The target was a CARD domain-containing protein from the frog Eleutherodactylus coqui.

Target sequence: MISYCFLFIFTEKMQDLASATQRLSLREVSCGLSQHHSNHFLDIHLGDLTRLITMVAPVLDDLLPQKLISHEQYHNVHKEKSTEKQMRALYDCTSCLRDVDKDKVIKALRRHNPSSRIWELDSL

Starting antibody Fv, with heavy (HC) and light (LC) chains each numbered sequentially: VH: QVHLQQSGAELLRPGTSVKMSCKASGYTFSNYRLGWTKQRPGHGLEWIGDILSRFDFINYNEKFKGKATLTADKSSSTAYMQFSSLTSEDSAIYYCARIINLHLDKEKREYWGQGTSVTVSS VL: DIILTQDELSNPVTSGESVSISCRSSKSLEDFLNKIYFNWFLQRPGQSPQLLIYLASDRASGVSDRFSGSGSGTDFTLEISRVKAEDVGVYYCQQAQDLPFTFGGGTKLEIK

Folding the sequences together gives this model.
């Protein structure tokens, strides 16, 4: 599936960056000029989220009415066979959102996964 | 130059409430957990809770639920803790601290406020 | 709640010697996602607590390499080499593995 983020990586801007950014991760390249490089909680903690989030389907039900994901993205995430793969697919759908919209994704994740240890991990 | 400045000492009567503050500077306030710790002489340190104001995430020690209320004002970079129904057991020094973030911080350091002394006289 | 028990040091320590401070947990602090959320703090007289060690063995920024943390499961140790006057205070262990986060009772370090 090609995400919204991939469409914003138009030729000229990312090619100007290619020589300086060849070592950047594929995720960073796929998001282009969006805030996918940001220090947002969603981006930083993806690894922990994939291991600790157990309820993704109800999160999708919150995000769809808010237009944070499309109907196609909803179905693509929902069809994944494990919660780990669902969480990665959800990230692919949301990684290029503005930080204010990523905040809504995090709030929906906590609403439906309130006992997850993820909300405690960086209390140090 | 991360700095946490706590509000001044309080002398209070039993049964009243108090709201103390922790004003932060030198960092992006909403991105870091800010924790609250109680210290009574002879009783060591007790964790009360923490707040991550970007998402309004609040964790409480169950012992302090209903007693303590943690809030934050992002526009003033200030965290608040309110205690209700004060007793002499609430007499303590209360600290706020900016908790390290294992992913964001290049320097792994906690920053602590100077403490707010609360005395509840009977 | 996880109870952390710290032993008292029996006597003031001679400057320049090494000291070990122990902390025992009432529940095993097993690696959670390959991390043990266990910390050590020093509170010097009249000061706020200072984080010394996090993740059982990692020194916080600016903390002298004379401080070393170790342990796993239920048994944790803080080692202080070449003790100096500035090390005087109360040492607290803390677990941040399970809510509520809890501290040990403290171990007072005095120099003769």

All structures and binding changes here were predicted by computer, and none was measured.

The first mutant combined HC I99L, in CDR-H3, with LC A96K, in CDR-L3. HC I99 had packed against target D122, while LC A96 had no stable contact. With both substitutions applied, predicted binding was enhanced, and this became the parent sequence. HC L99 only grazed target L124, but LC K96 packed against that residue and hydrogen-bonded to its backbone. HC L102 and H103 also gained hydrogen bonds to target D122. A better hold on the target's C-terminal tail probably helped, though neither substitution was tested alone.

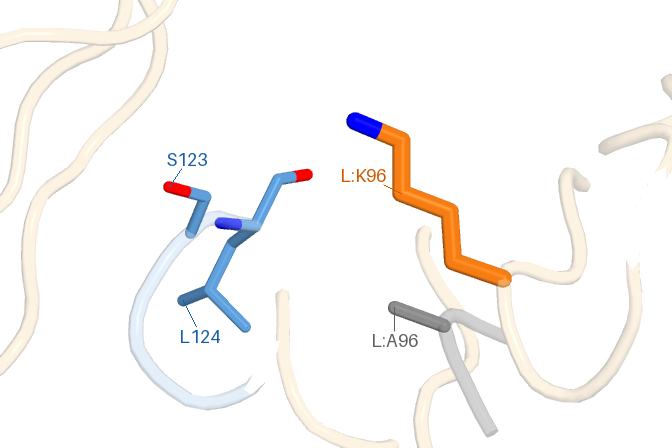
LC A96K near target S123 and L124, with the old side chain gray, the new one orange and target residues blue. In every panel, a dashed line is a polar contact in that particular model; the text goes by what most predictions agree on, which may be fewer bonds.

HC D56E lengthened a CDR-H2 residue that formed a salt bridge with target K107. Predicted affinity stood about level with that of the parent sequence, which was retained. Glutamate made the same bridge, suggesting that either acid could reach the flexible lysine.

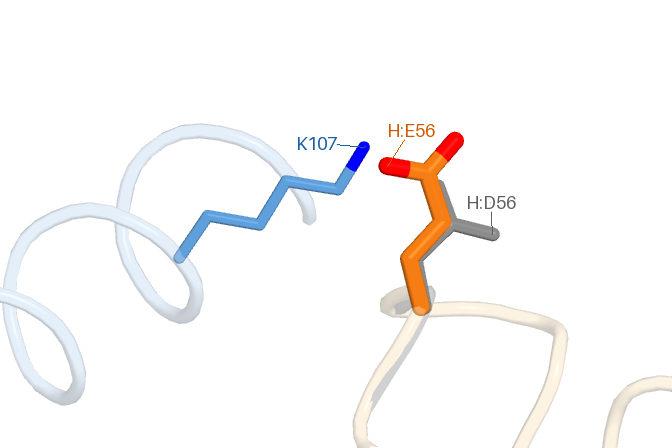
HC D56E beside target K107.

HC N31D/L102D introduced two acids. HC N31, in CDR-H1, had no consistent contact, whereas HC L102, in CDR-H3, packed on target L124 and shared a backbone hydrogen bond with D122. The pair was a predicted loss for binding and was dropped. HC D31 still made no lasting contact. HC D102 kept the packing but lost the hydrogen bond, and the bonds from HC H103 and LC Y37 to the tail went too. These losses may have outweighed a new salt bridge between HC R33 and target D122, but neither acid could be singled out.

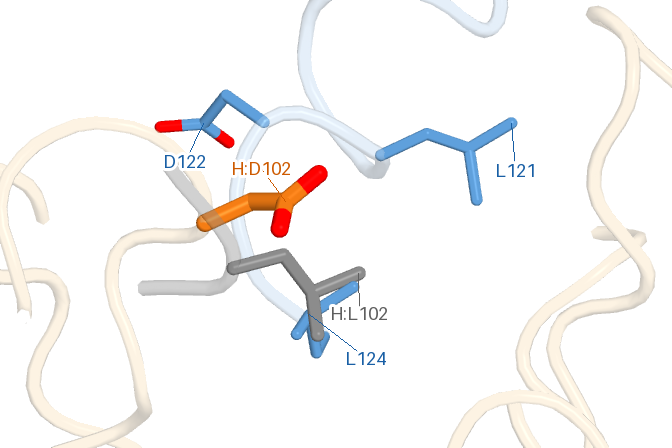
HC L102D with target L121, D122 and L124.

HC F57Q replaced a CDR-H2 ring that lay against target I106, R110 and W119. This mutant gave a large predicted loss of affinity and was discarded. It could not be placed reliably on the target, so its contacts were unknown. A flexible, polar amide was probably a poor replacement for a flat ring on that largely nonpolar patch.

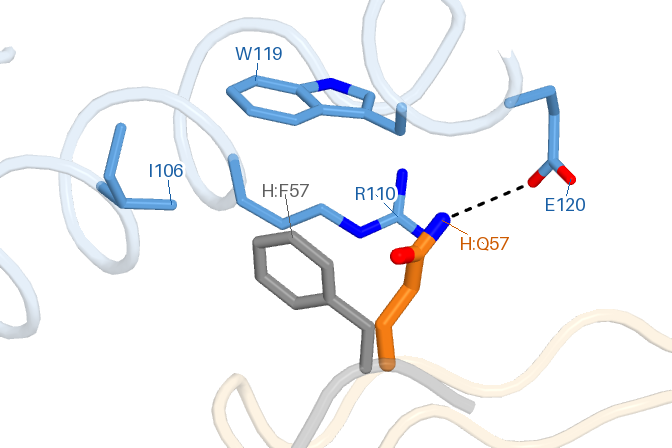
HC F57Q with target I106, R110, W119 and E120.

LC K96F/Q97V altered neighbors in CDR-L3. LC K96 packed on and hydrogen-bonded to target L124, and the backbone of LC Q97 bonded to target R117. The substitutions were expected to weaken binding greatly and were not kept. No trustworthy complex emerged. Phenylalanine could not supply lysine's side-chain hydrogen bond, and valine might have distorted the loop, but both explanations remained conjecture.

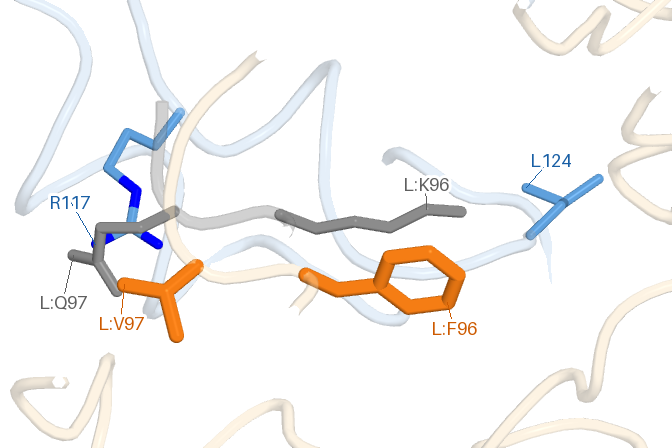
LC K96F/Q97V with target R117 and L124.

HC R33K exchanged one positive residue for another in CDR-H1, where arginine had hydrogen-bonded to the backbone of target W119 and packed on S123. Once it was introduced, the antibody became a tighter binder in the prediction, and the mutant became the parent sequence. Lysine kept the S123 contact and formed a salt bridge with target E120, against which LC F101 now packed. The slimmer side chain may have fitted better beside the acidic tail, even though HC D50 now lay near the like charge of E120.

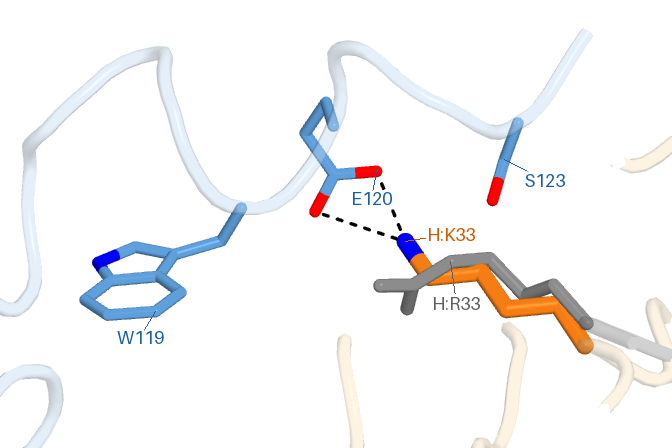
HC R33K with target W119, E120 and S123.

The next mutant was HC N101T with LC F32T. HC N101, in CDR-H3, rested on target D122, and LC F32, in CDR-L1, on target L52, R117 and L121. With these applied, predicted binding was sharply reduced, so the parent sequence stayed. The antibody shifted on the target. HC T101 hydrogen-bonded to D122, but LC T32 merely brushed target G47, and HC K33 lost its salt bridge. Removing the ring from its leucine-rich patch was a plausible cause, although the substitutions were not separated.

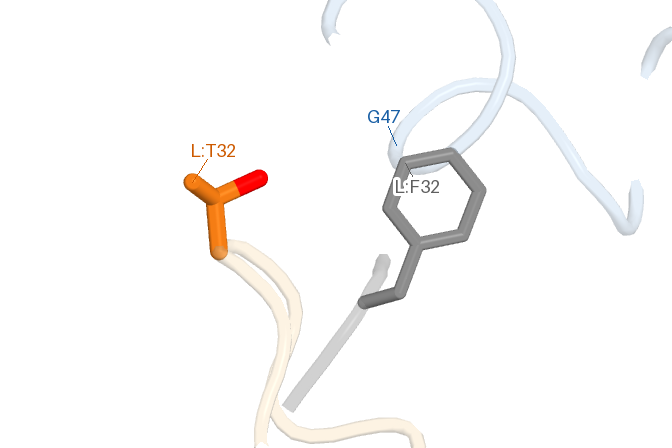
LC F32T near target G47, with the old binder laid onto the new pose.

HC H103K was paired with LC Y37W. HC H103, in CDR-H3, touched target I44 and D122 and hydrogen-bonded to the latter. LC Y37, in CDR-L1, packed on target R117, L121 and L124 and bonded to the L121 backbone. Predicted affinity fell below that of the parent sequence, and the pair was set aside. HC K103 retained only I44, while LC W37 kept its packing without the hydrogen bond. Extra charge and bulk apparently did not make up for the lost polar contacts.

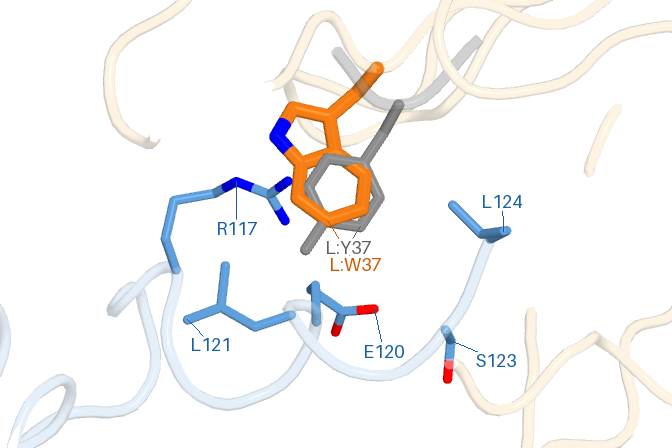
LC Y37W with target R117, E120, L121, S123 and L124.

LC F32E/Y37V removed both CDR-L1 rings that met target R117 and L121, one also reaching L52 and the other L124. This was a loss for predicted binding and was not carried forward. LC E32 found no stable partner, even in R117, and LC V37 touched only L124. The surface seemed to need broad nonpolar cover, which neither an acid nor a short branched side chain provided.

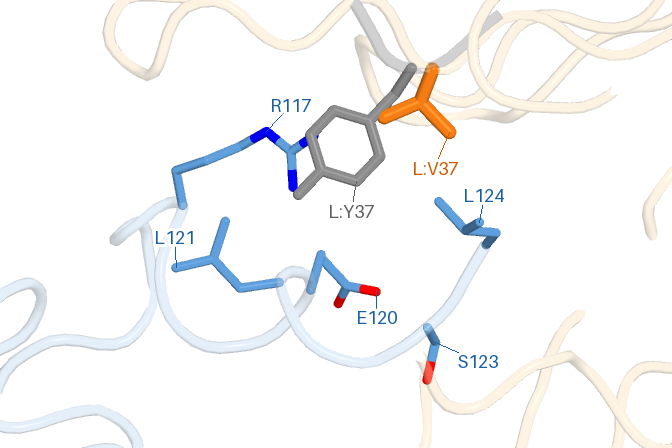
LC Y37V with target R117, E120, L121, S123 and L124.

LC L33I/K96G changed a CDR-L1 leucine touching target L121 and the lysine holding target L124. The result was a predicted drop in affinity, leaving the parent sequence in place. LC I33 preserved its contact. LC G96 kept a backbone hydrogen bond to target R117 but lost all contact with L124, making the missing lysine side chain the likelier cause.

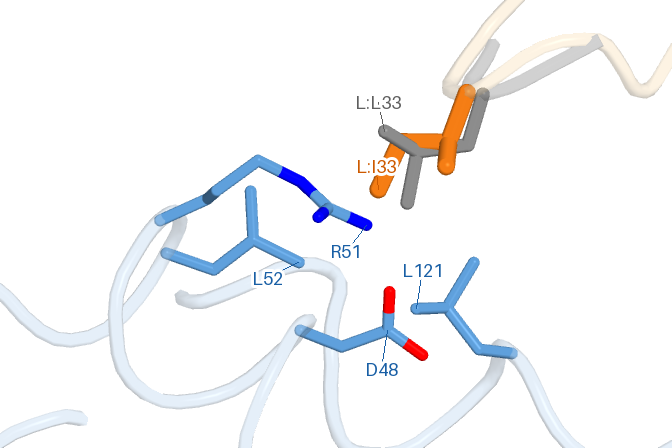
LC L33I with target D48, R51, L52 and L121.

HC K33S shortened the residue that formed a salt bridge with target E120 and packed on S123. It was expected to weaken binding severely and was rejected. Serine made only a hydrogen bond to S123. Since both arginine and lysine had fared better, this position apparently needed length, positive charge or both.

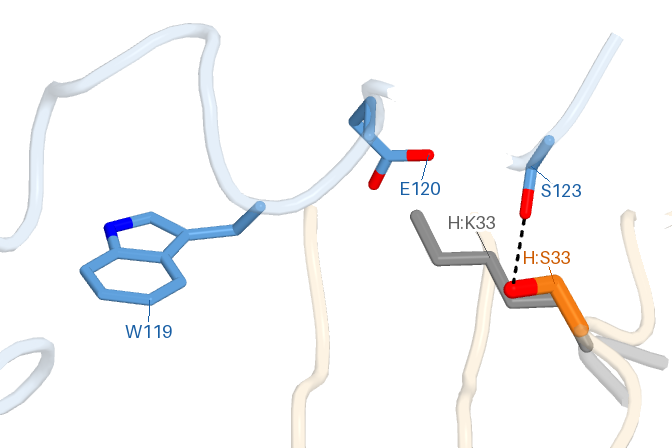
HC K33S with target W119, E120 and S123.

HC F57R/L102G replaced the ring on target I106, R110 and W119, along with the leucine on target D122 and L124. Once these were introduced, the antibody became a much weaker predicted binder, and the mutant was abandoned. Its position on the target was uncertain. As with glutamine, losing the HC F57 ring may have been enough. Arginine might also have been repelled by R110, and glycine might have loosened CDR-H3.

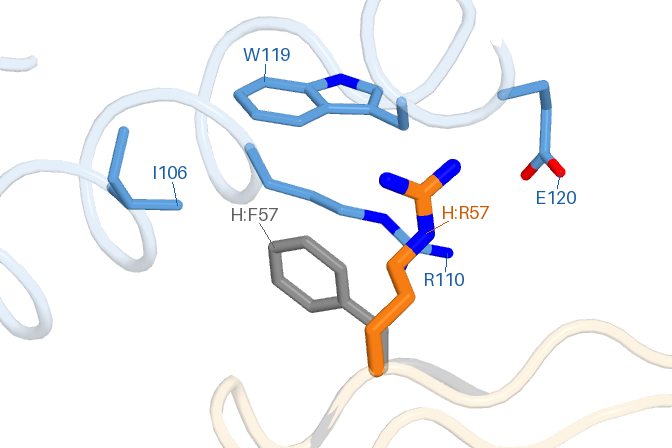
HC F57R with target I106, R110, W119 and E120, the mutant laid onto the earlier design's pose.

HC L102P was combined with LC D98E. HC L102 packed on target D122 and L124 and shared a backbone hydrogen bond with D122, while LC D98, in CDR-L3, had no persistent contact. With the pair applied, modelled binding was enhanced, giving a new parent sequence. HC P102 only grazed target S123, and LC E98 only grazed R117. HC K33 traded its salt bridge for hydrogen bonds to the backbone of target W119 and L121, so that bridge appeared dispensable. The substituted residues' own contacts did not explain the gain, which may have come from a repositioned tail.

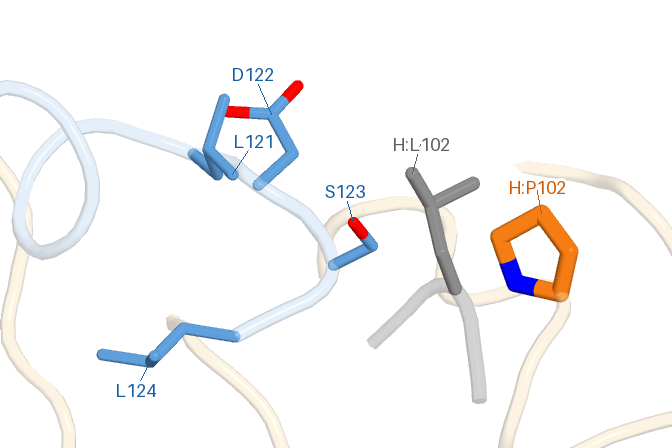
HC L102P with target L121, D122, S123 and L124.

HC F55V/L104N changed a CDR-H2 ring packed on target F41, D103, I106 and K107, and a CDR-H3 leucine in faint contact with target I44. Predicted affinity stood far below that of the parent sequence, which was kept. HC V55 no longer reached F41, HC N104 had no steady partner, and HC N101 lost its hydrogen bonds to the tail. The lost aromatic contact was a likely contributor, though its share could not be isolated.

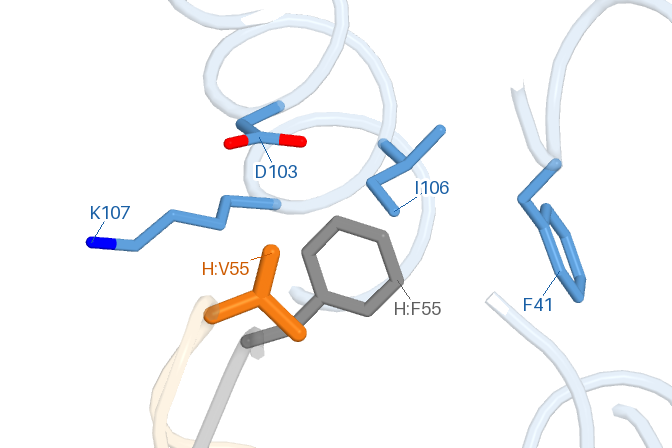
HC F55V with target F41, D103, I106 and K107.

The following mutant joined HC I100T to LC L33F. HC I100, in CDR-H3, lightly touched target D122 and S123, and LC L33 now packed on target D48. The combination was a predicted loss for binding and was not adopted. HC T100 made the same faint contacts, while LC F33 reached target R51 and L52 instead. HC N101 lost its bond to the target L124 backbone and HC H103 its contact with S123, so the new packing may not have compensated for a looser tail.

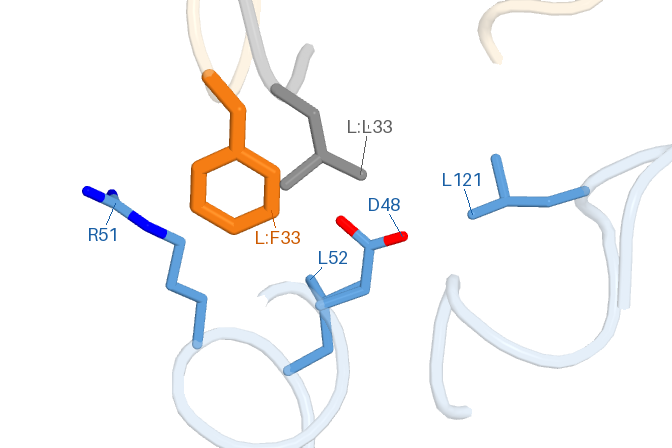
LC L33F with target D48, R51, L52 and L121.

HC P102D replaced the proline that skimmed target S123. The prediction was near parity in affinity, and proline was retained. The backbone of HC D102 hydrogen-bonded to S123, while HC N101 lost its bond to that residue, perhaps an even trade. Aspartate was therefore tolerated here, at least in this parent sequence.

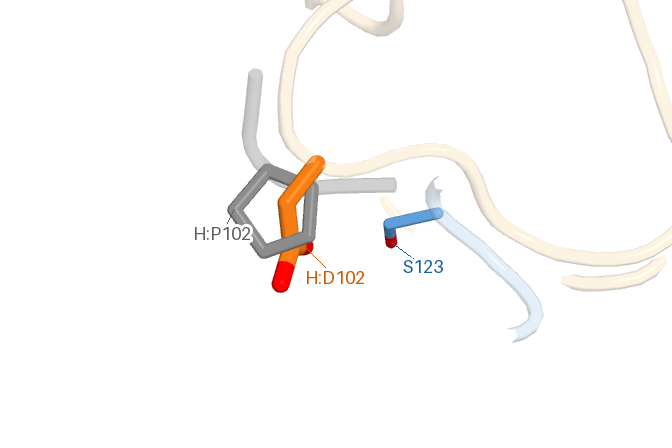
HC P102D beside target S123.

The best design carried HC R33K/I99L/L102P and LC A96K/D98E. It had a confidently modelled interface and was predicted to bind far better than the starting antibody.

Final sequence: VH: QVHLQQSGAELLRPGTSVKMSCKASGYTFSNYKLGWTKQRPGHGLEWIGDILSRFDFINYNEKFKGKATLTADKSSSTAYMQFSSLTSEDSAIYYCARLINPHLDKEKREYWGQGTSVTVSS VL: DIILTQDELSNPVTSGESVSISCRSSKSLEDFLNKIYFNWFLQRPGQSPQLLIYLASDRASGVSDRFSGSGSGTDFTLEISRVKAEDVGVYYCQQKQELPFTFGGGTKLEIK

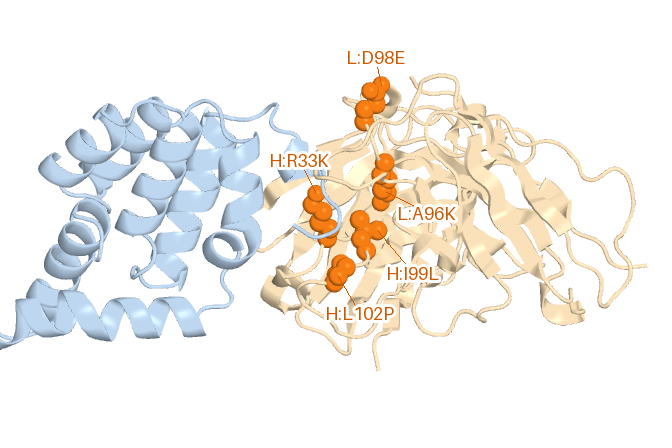
The final complex, with the target pale blue, the binder pale orange and side chains that differ from the start as orange spheres.

Overall, the predictions favored aromatic cover on the target's nonpolar patches: HC F57 on I106, R110 and W119, HC F55 on F41 and I106, and LC F32 and Y37 around L121. The evidence was firmest for HC F57, the only one of these substituted alone. Along the acidic tail, from target E120 to L124, they favored lysines at HC 33 and LC 96, the latter ending in a salt bridge with D122, together with hydrogen bonds to the target backbone, such as those from HC N101. Either acid served at HC 56, and proline or aspartate at HC 102. The changes to avoid were replacing the rings with small or polar residues, shortening the lysines, and adding bulk or charge at the expense of hydrogen bonds to the tail.